Designing a nanobody against ribosomal protein L29

The target is L29 from Xanthobacter, a small protein of the large (50S) ribosomal subunit. The site is a helical stretch rich in acidic residues, with a tryptophan among them, and the loop that follows it.

Target sequence: MTVSLRHQAEEAELDLMEYRDWIEILSGTQDEKARRTPEQLANMRIRLGRKEAIAETLGRLADRADARRAAEQGSTAA

Starting nanobody: QVQLVESGGGLVQAGGSLRLSCAASGRTLSRFDVGWFRQAPGKEREIVGAIYGSDDTTYYADSVRGRVTISRDYAQNTVYLQMNSLKPEDTAVYYCAAVPPGPEDFILIEDVYKYWGQGTQVTVSS

Structure prediction before any mutation:
Amino acid sequence: MTVSLRHQAEEAELDLMEYRDWIEILSGTQDEKARRTPEQLANMRIRLGRKEAIAETLGRLADRADARRAAEQGSTAA
Amino acid sequence: QVQLVESGGGLVQAGGSLRLSCAASGRTLSRFDVGWFRQAPGKEREIVGAIYGSDDTTYYADSVRGRVTISRDYAQNTVYLQMNSLKPEDTAVYYCAAVPPGPEDFILIEDVYKYWGQGTQVTVSS
């Protein structure tokens, strides 16, 4: 079973939101095992940028697929 | 946003058993790491055990190992803590807590848990 582009876009957005939360959690924690160095946080922010690009791309593809589907439904009224 | 509600606490005699529930609403716990914590009067809160969202593997603190089991019911969106052979020193307020899947294994680190229940009292009489 294939997952629709809309579902994939929604999954990417969830993944992005969770990763932003973790940057915030790890930036604010006092626990020595969880505390991140500035370099570690910078690397996480680079990865965040990649996740943002993925979510944006999937969102645009899902929007195009939704628009095509809507146009096809509107054209069946002959 | 996730709301967690613990239930199943109460008074039980030493040697008895009790099952605590952590029911979630708002979002499914199926991806979340879930930890059970407890706080006895006058003591700091401590981890009891946890279950990973990735594969349901479990961790148990030495003080309870062999006496507790953590499990997950995906259909009910609930995580359980089964406690057997209860002792008076198990008397505490028990909390469940959850955090989304993280970049590293932080399951033992209380400070990273984002969502917390209000707690349920367990009292073990001697």

Numbering runs sequentially along each chain and follows no antibody scheme. All structures and outcomes here are computed predictions, which real binding may not follow.

At the start, the nanobody's CDR3 loop gathers around target Trp22 and reaches along the target's loop to Arg36, while its CDR1 residue Arg31 pairs with target Glu11 and Glu18. Each variant is made from the running best and compared with it. Mutations are always in the nanobody.

Q: What does Gly102Trp do in CDR3?

A: It is predicted to strengthen binding greatly. Glycine has no side chain and only grazes target Trp22, whereas tryptophan lies against the target's Tyr19, Trp22, Leu26 and Met44. Its broad ring probably covers a hydrophobic patch that was going unused. Elsewhere, nanobody Arg27 gains a salt bridge to target Asp21, while Pro103 loses contact with target Trp22. This variant becomes the running best.

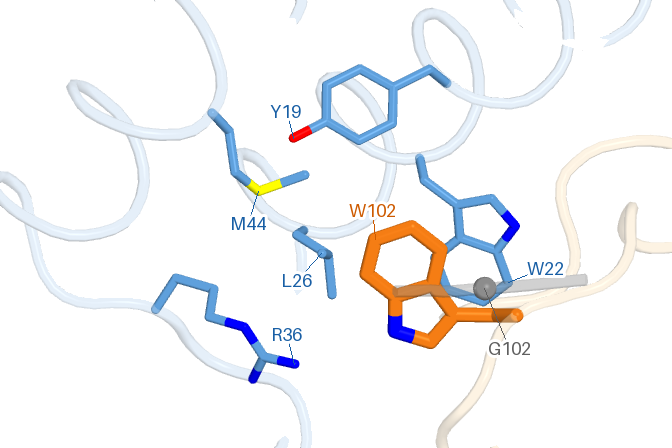
Gly102Trp beside target Tyr19, Trp22, Leu26 and Met44, with the old side chain gray, the new one orange and target residues blue. Each close-up shows one of several predicted models, with close polar atoms joined by dashes; the text goes by what most predictions agree on, which may be fewer bonds.

Q: How do Trp102Tyr, Asp105Asn and Asp111Pro fare in CDR3?

A: The predicted effect is strongly negative, and the complex cannot be placed reliably. Tyrosine offers a smaller ring than tryptophan, and proline cannot reproduce the hydrogen bonds from Asp111 to target Thr29 and the Gln30 backbone. Asp105 had only brushed the target. The blame cannot be divided among them.

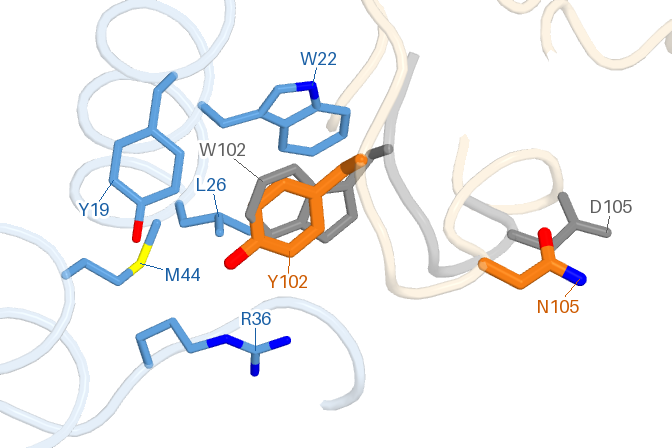
Trp102Tyr and Asp105Asn, with target Tyr19, Trp22, Leu26 and Met44.

Q: What about Ser54Ile in CDR2, together with Trp102Asn?

A: This pair is predicted to weaken binding. Position 54 makes no lasting contact with either side chain. The small, polar Asn102 still touches target Trp22 but gives up Tyr19, Leu26 and Met44, making it the likelier cause.

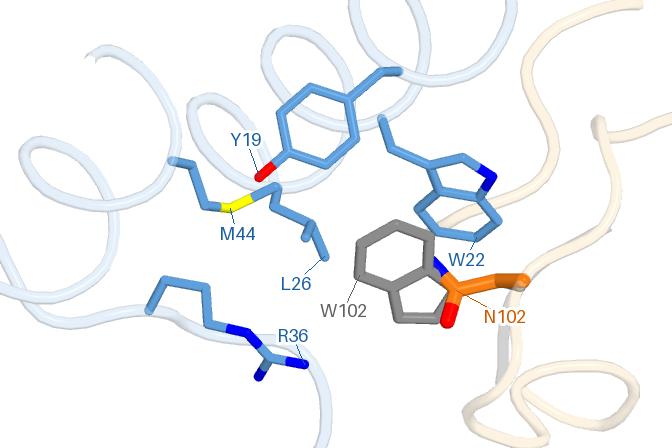
Trp102Asn near target Tyr19, Trp22, Leu26 and Met44.

Q: What happens with Asp111Gln and Tyr115Leu?

A: Predicted binding weakens sharply, and no dependable pose emerges. In the running best, Asp111 hydrogen-bonds to the target's loop, and Tyr115 both rests on and hydrogen-bonds to target Asp21. Glutamine is longer than aspartate and uncharged, and leucine has no hydroxyl, so either could disrupt a polar anchor.

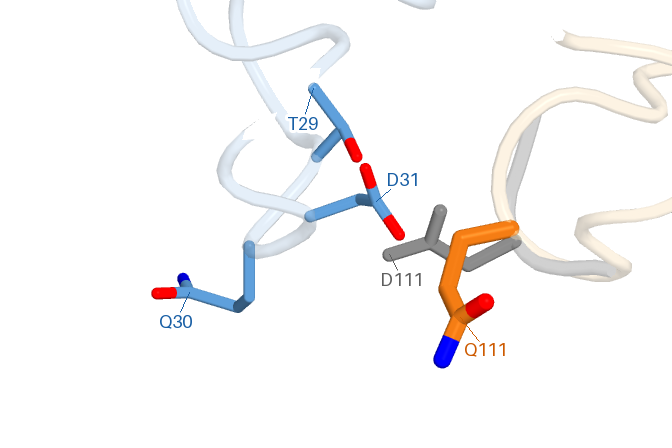
Asp111Gln laid onto the earlier design's pose, by target Thr29, Gln30 and Asp31.

Q: What comes of Arg27Ile in CDR1, with Val99Tyr and Phe106Leu in CDR3?

A: Together they have a large negative predicted effect. Ile27 cannot form arginine's salt bridge to target Asp21. Tyr99 touches target Trp22 as valine did, while Leu106 keeps Trp22 but loses the target's Lys33 and Ala34. Several contacts along the helix also disappear, so the damage may be shared.

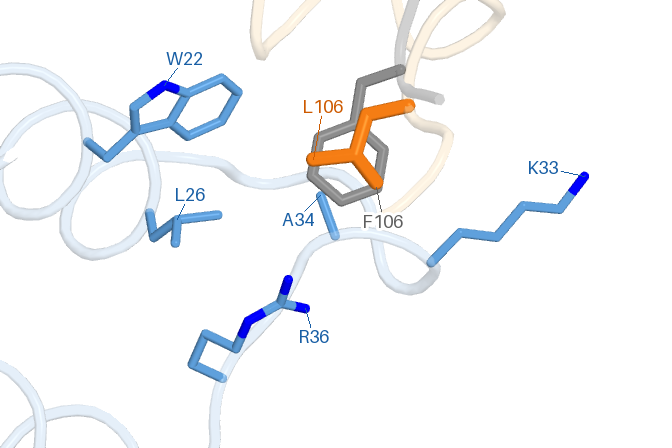
Phe106Leu with target Trp22, Lys33 and Ala34.

Q: How does the design respond to Val112Gln and Lys114Arg?

A: Binding is predicted to weaken greatly, with the pose left uncertain. Val112 had sat against target Trp22 and Ile25, a greasy spot that probably suits glutamine poorly. Arginine keeps the charge with which Lys114 paired with target Glu24, but its bulkier tip cannot be ruled out as a cause.

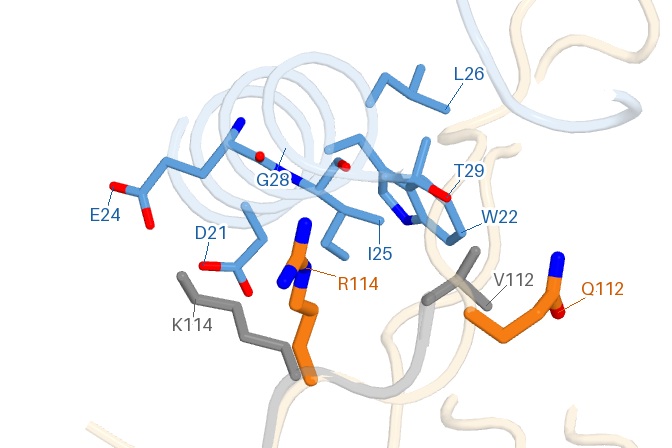
Val112Gln and Lys114Arg laid onto the earlier design's pose, near target Asp21, Trp22, Glu24 and Ile25.

Q: What does Phe106Ser do alone?

A: Its predicted effect is strongly negative, and no convincing complex forms. The phenylalanine ring had spanned target Trp22, Lys33 and Ala34, linking helix and loop. Serine is probably too small and polar to fill that space.

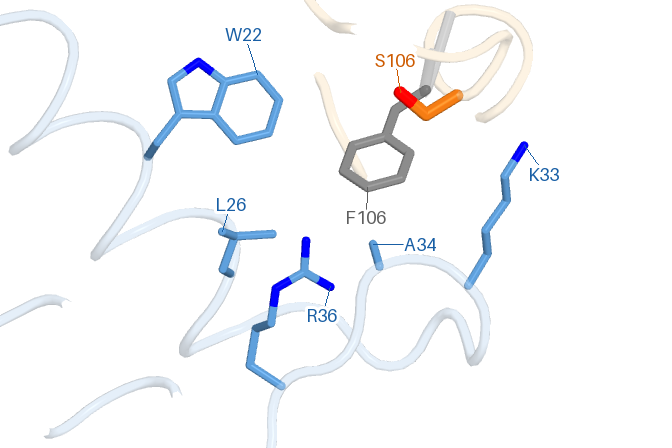
Phe106Ser laid onto the earlier design's pose, beside target Trp22, Lys33 and Ala34.

Q: What follows from Pro100Ala, Trp102Pro and Val112Met?

A: The combination is predicted to weaken binding severely, leaving no trustworthy pose. Pro100 had lain against target Glu18, Asp21 and Trp22, with a backbone hydrogen bond to Trp22. Moving the loop's rigid proline may reshape CDR3, but the large ring at 102 is also gone, and methionine lengthens the side chain facing target Ile25.

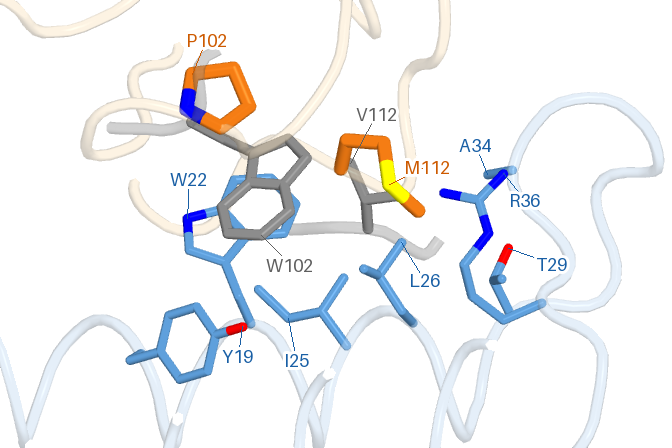
Val112Met and Trp102Pro with target Tyr19, Trp22, Ile25 and Leu26.

Q: How do Glu104Ala and Val112Ile turn out?

A: Predicted binding is much weaker, and the nanobody's placement becomes unclear. Alanine removes the charge that paired Glu104 with target Arg36. Isoleucine adds just one carbon at 112, though that could crowd a snug fit against target Trp22 and Ile25.

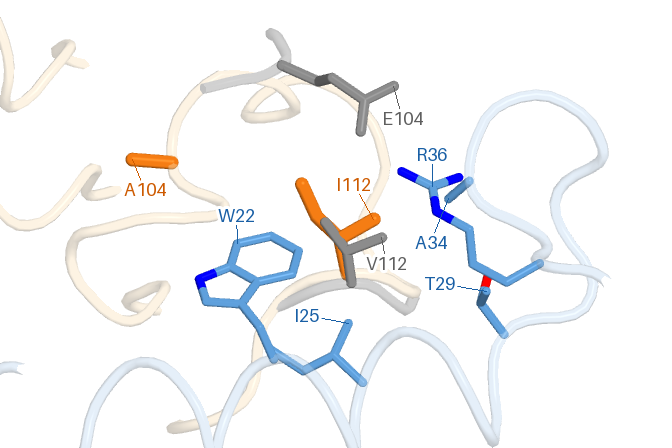
Val112Ile and Glu104Ala laid onto the earlier design's pose, near target Trp22, Ile25 and Arg36.

Q: What is the effect of Ile109Gly?

A: It is predicted to weaken binding greatly, and no reliable arrangement is found. Ile109 had leaned on Asp31 and Lys33 in the target's loop. Glycine removes that surface and may also make CDR3 floppier.

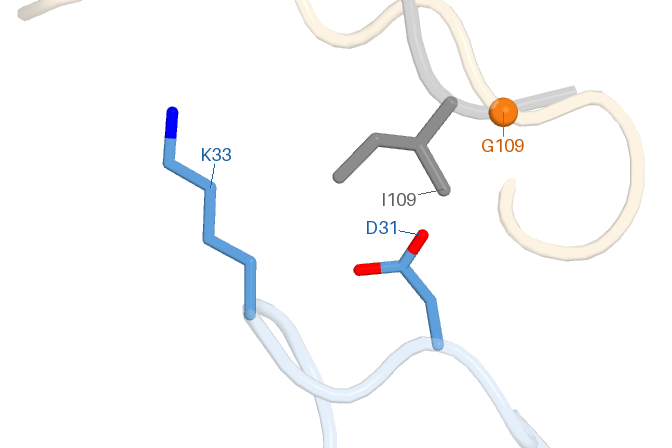
Ile109Gly laid onto the earlier design's pose, by target Asp31 and Lys33.

Q: And Trp102Val by itself?

A: The predicted effect is large and negative, without a credible pose. Valine is hydrophobic but probably too short to cover the target's Tyr19, Trp22, Leu26 and Met44. This lone mutation suggests that greasiness at 102 is not enough without reach.

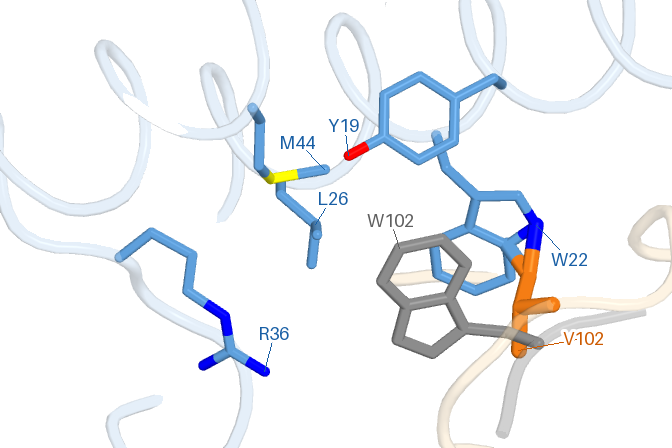
Trp102Val facing target Tyr19, Trp22, Leu26 and Met44.

Q: What do Gly53Ala in CDR2, Pro101Ala and Phe106Tyr do together?

A: They are predicted to strengthen binding. Tyr106 keeps an aromatic ring on target Trp22 and Ala34, loses Lys33, and adds a hydrogen bond to target Arg36. Ala101 gives up proline's contact with target Glu18 and its backbone hydrogen bond to Trp22, and Trp102 slips off target Leu26. Position 53 has no steady contact either way. With gains and losses mixed, no single mutation can take the credit. All three carry forward in the running best.

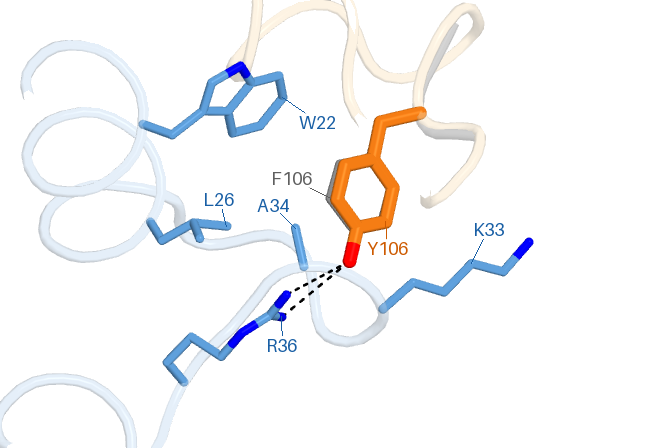
Phe106Tyr beside target Trp22, Ala34 and Arg36.

Q: What does Tyr106Ile do?

A: Predicted binding drops steeply, and the pose is no longer well defined. Isoleucine has neither the flat ring that met target Trp22 and Ala34 nor the hydroxyl to reach Arg36. Taken with the serine and leucine variants, this points to a preference for an aromatic side chain.

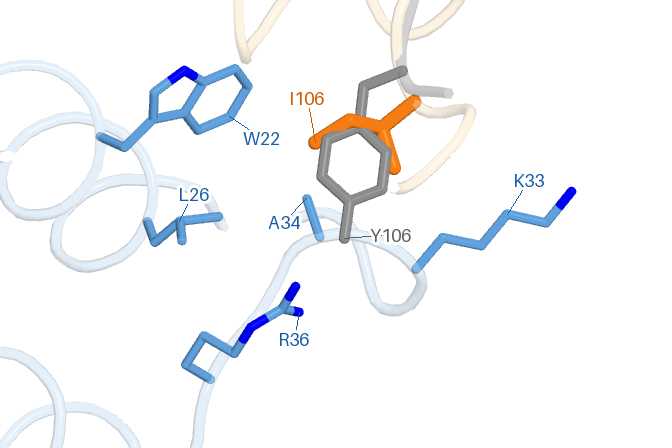
Tyr106Ile with target Trp22, Ala34 and Arg36.

Q: How do Trp102Arg and Ile109Val fare?

A: Their predicted effect is negative. Arg102 retains contact with target Trp22 but loses Tyr19 and Met44, and it brings a positive charge close to target Arg36. Val109 still touches target Asp31, so lost packing and repulsion at 102 are the more plausible explanation.

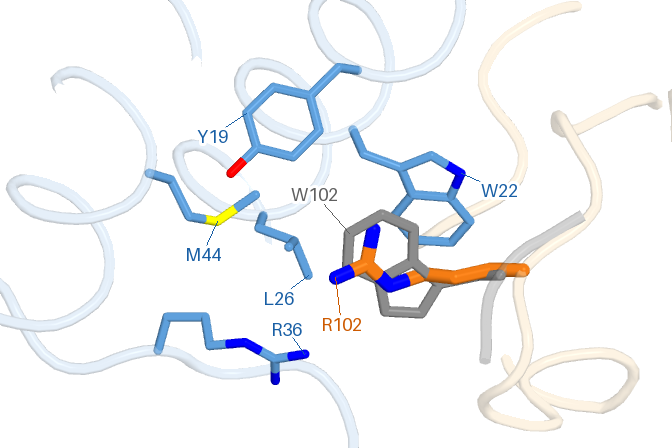
Trp102Arg near target Tyr19, Trp22, Arg36 and Met44.

Q: What happens with Val99Ile and Tyr106Phe?

A: This variant is predicted to strengthen binding and becomes the running best. Ile99 sits on target Trp22 as valine did, perhaps filling the space better. The restored Phe106 keeps target Trp22 and Ala34 without the hydrogen bond to Arg36, so that bond appears dispensable. Val112 loses touch with target Trp22 and Lys114 loses a salt bridge to target Asp21, so the contacts do not readily explain the gain.

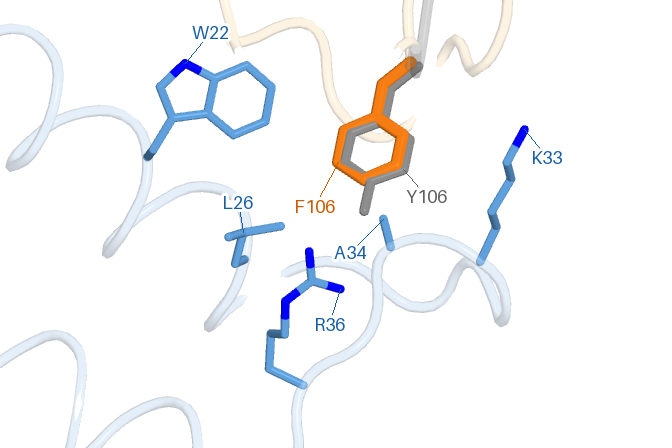
Tyr106Phe beside target Trp22, Ala34 and Arg36.

Q: What about Asp105Gln in CDR3?

A: It is predicted to weaken binding. Neither side chain holds a steady contact with the target, so the interface offers no direct explanation. An effect on loop shape or overall charge is possible.

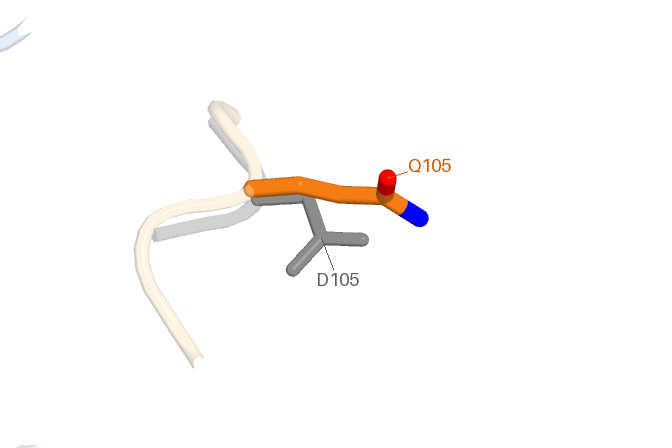
Asp105Gln, with no target residue near enough to be drawn.

Q: What comes of Pro100Ser, Trp102Phe and Lys114Arg?

A: The predicted effect is strongly negative. Ser100 keeps the backbone hydrogen bond to target Trp22 but no longer packs against Asp21 or Trp22. Phe102 touches target Trp22, Leu26 and Met44 but misses Tyr19. Arg114 adds a salt bridge to target Asp21, while nanobody Arg27 switches from Asp21 to Glu18 and Tyr115 stops resting on Asp21. The new charge pairs evidently do not make up for the rest, perhaps because proline's rigidity and tryptophan's breadth matter more.

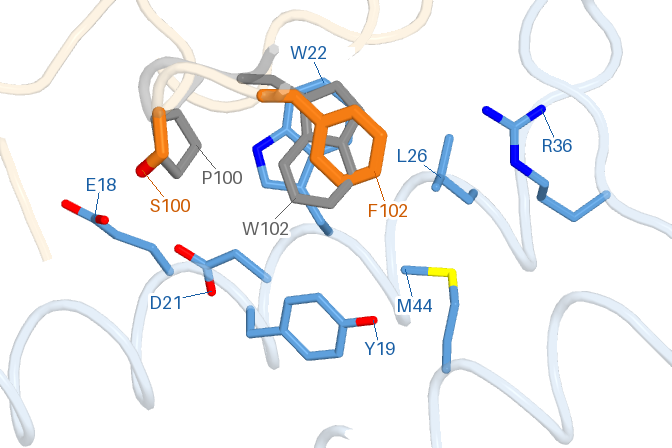
Trp102Phe and Pro100Ser with target Glu18, Tyr19, Asp21, Trp22 and Met44.

Q: How do Ile99Leu and Pro100Glu turn out?

A: Binding is predicted to weaken greatly, and the complex has no reliable pose. Leucine changes the shape presented to target Trp22. Glutamate replaces a rigid ring with a negative charge where Pro100 met target Glu18 and Asp21, so repulsion is a plausible, though unisolated, cause.

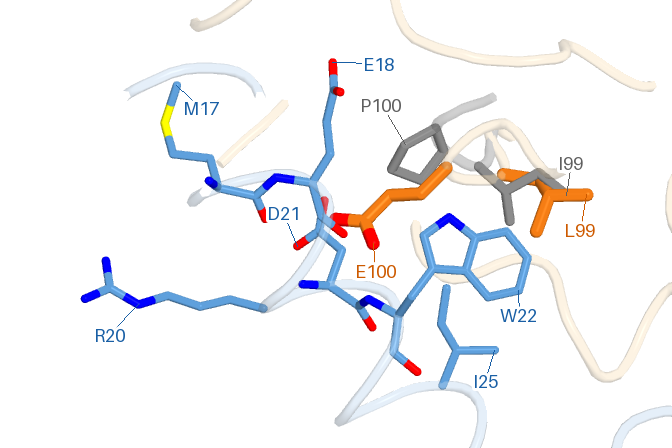
Pro100Glu and Ile99Leu laid onto the earlier design's pose, near target Glu18, Asp21 and Trp22.

The best design overall is the one produced by Val99Ile and Tyr106Phe. It differs from the start by Gly53Ala, Val99Ile, Pro101Ala and Gly102Trp. Its interface is modelled with confidence, and it is predicted to bind far more strongly than the starting nanobody.

Final nanobody: QVQLVESGGGLVQAGGSLRLSCAASGRTLSRFDVGWFRQAPGKEREIVGAIYASDDTTYYADSVRGRVTISRDYAQNTVYLQMNSLKPEDTAVYYCAAIPAWPEDFILIEDVYKYWGQGTQVTVSS

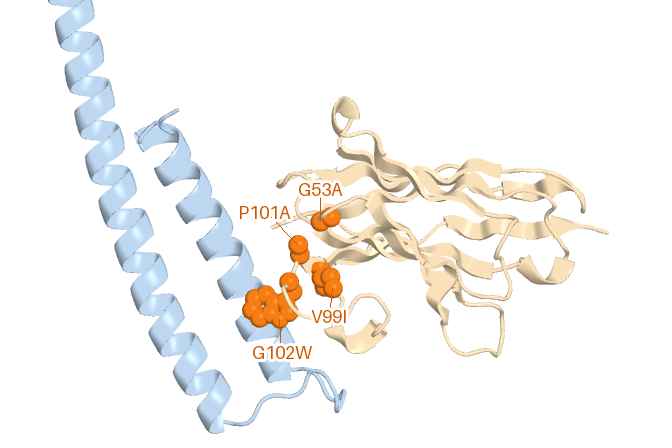
The final complex, with the target pale blue, the nanobody pale orange and side chains that differ from the start shown as orange spheres.

For this target, the predictions favor a hydrophobic collar around its Trp22. The clearest preferences in the nanobody are tryptophan at 102, reaching target Tyr19 and Met44, and phenylalanine or tyrosine at 106, extending to target Ala34. Ile99 and Pro100 complete the collar, with Val112 on target Ile25 and Ile109 against the target's loop.

Around that core, the favored design matches polar partners: its Arg27, Arg31 and Lys114 face the acidic helix, Tyr115 bonds to target Asp21, Glu104 pairs with target Arg36, and Asp111 bonds to target Thr29 and the Gln30 backbone. The evidence for these is looser, since none was mutated alone. The predictions argue against smaller or polar replacements at 102, non-aromatic residues at 106, glycine at 109 and glutamine in place of Asp105. More tentatively, they disfavor replacing Pro100 or Val112, and putting like charges next to target Arg36 or the acidic helix.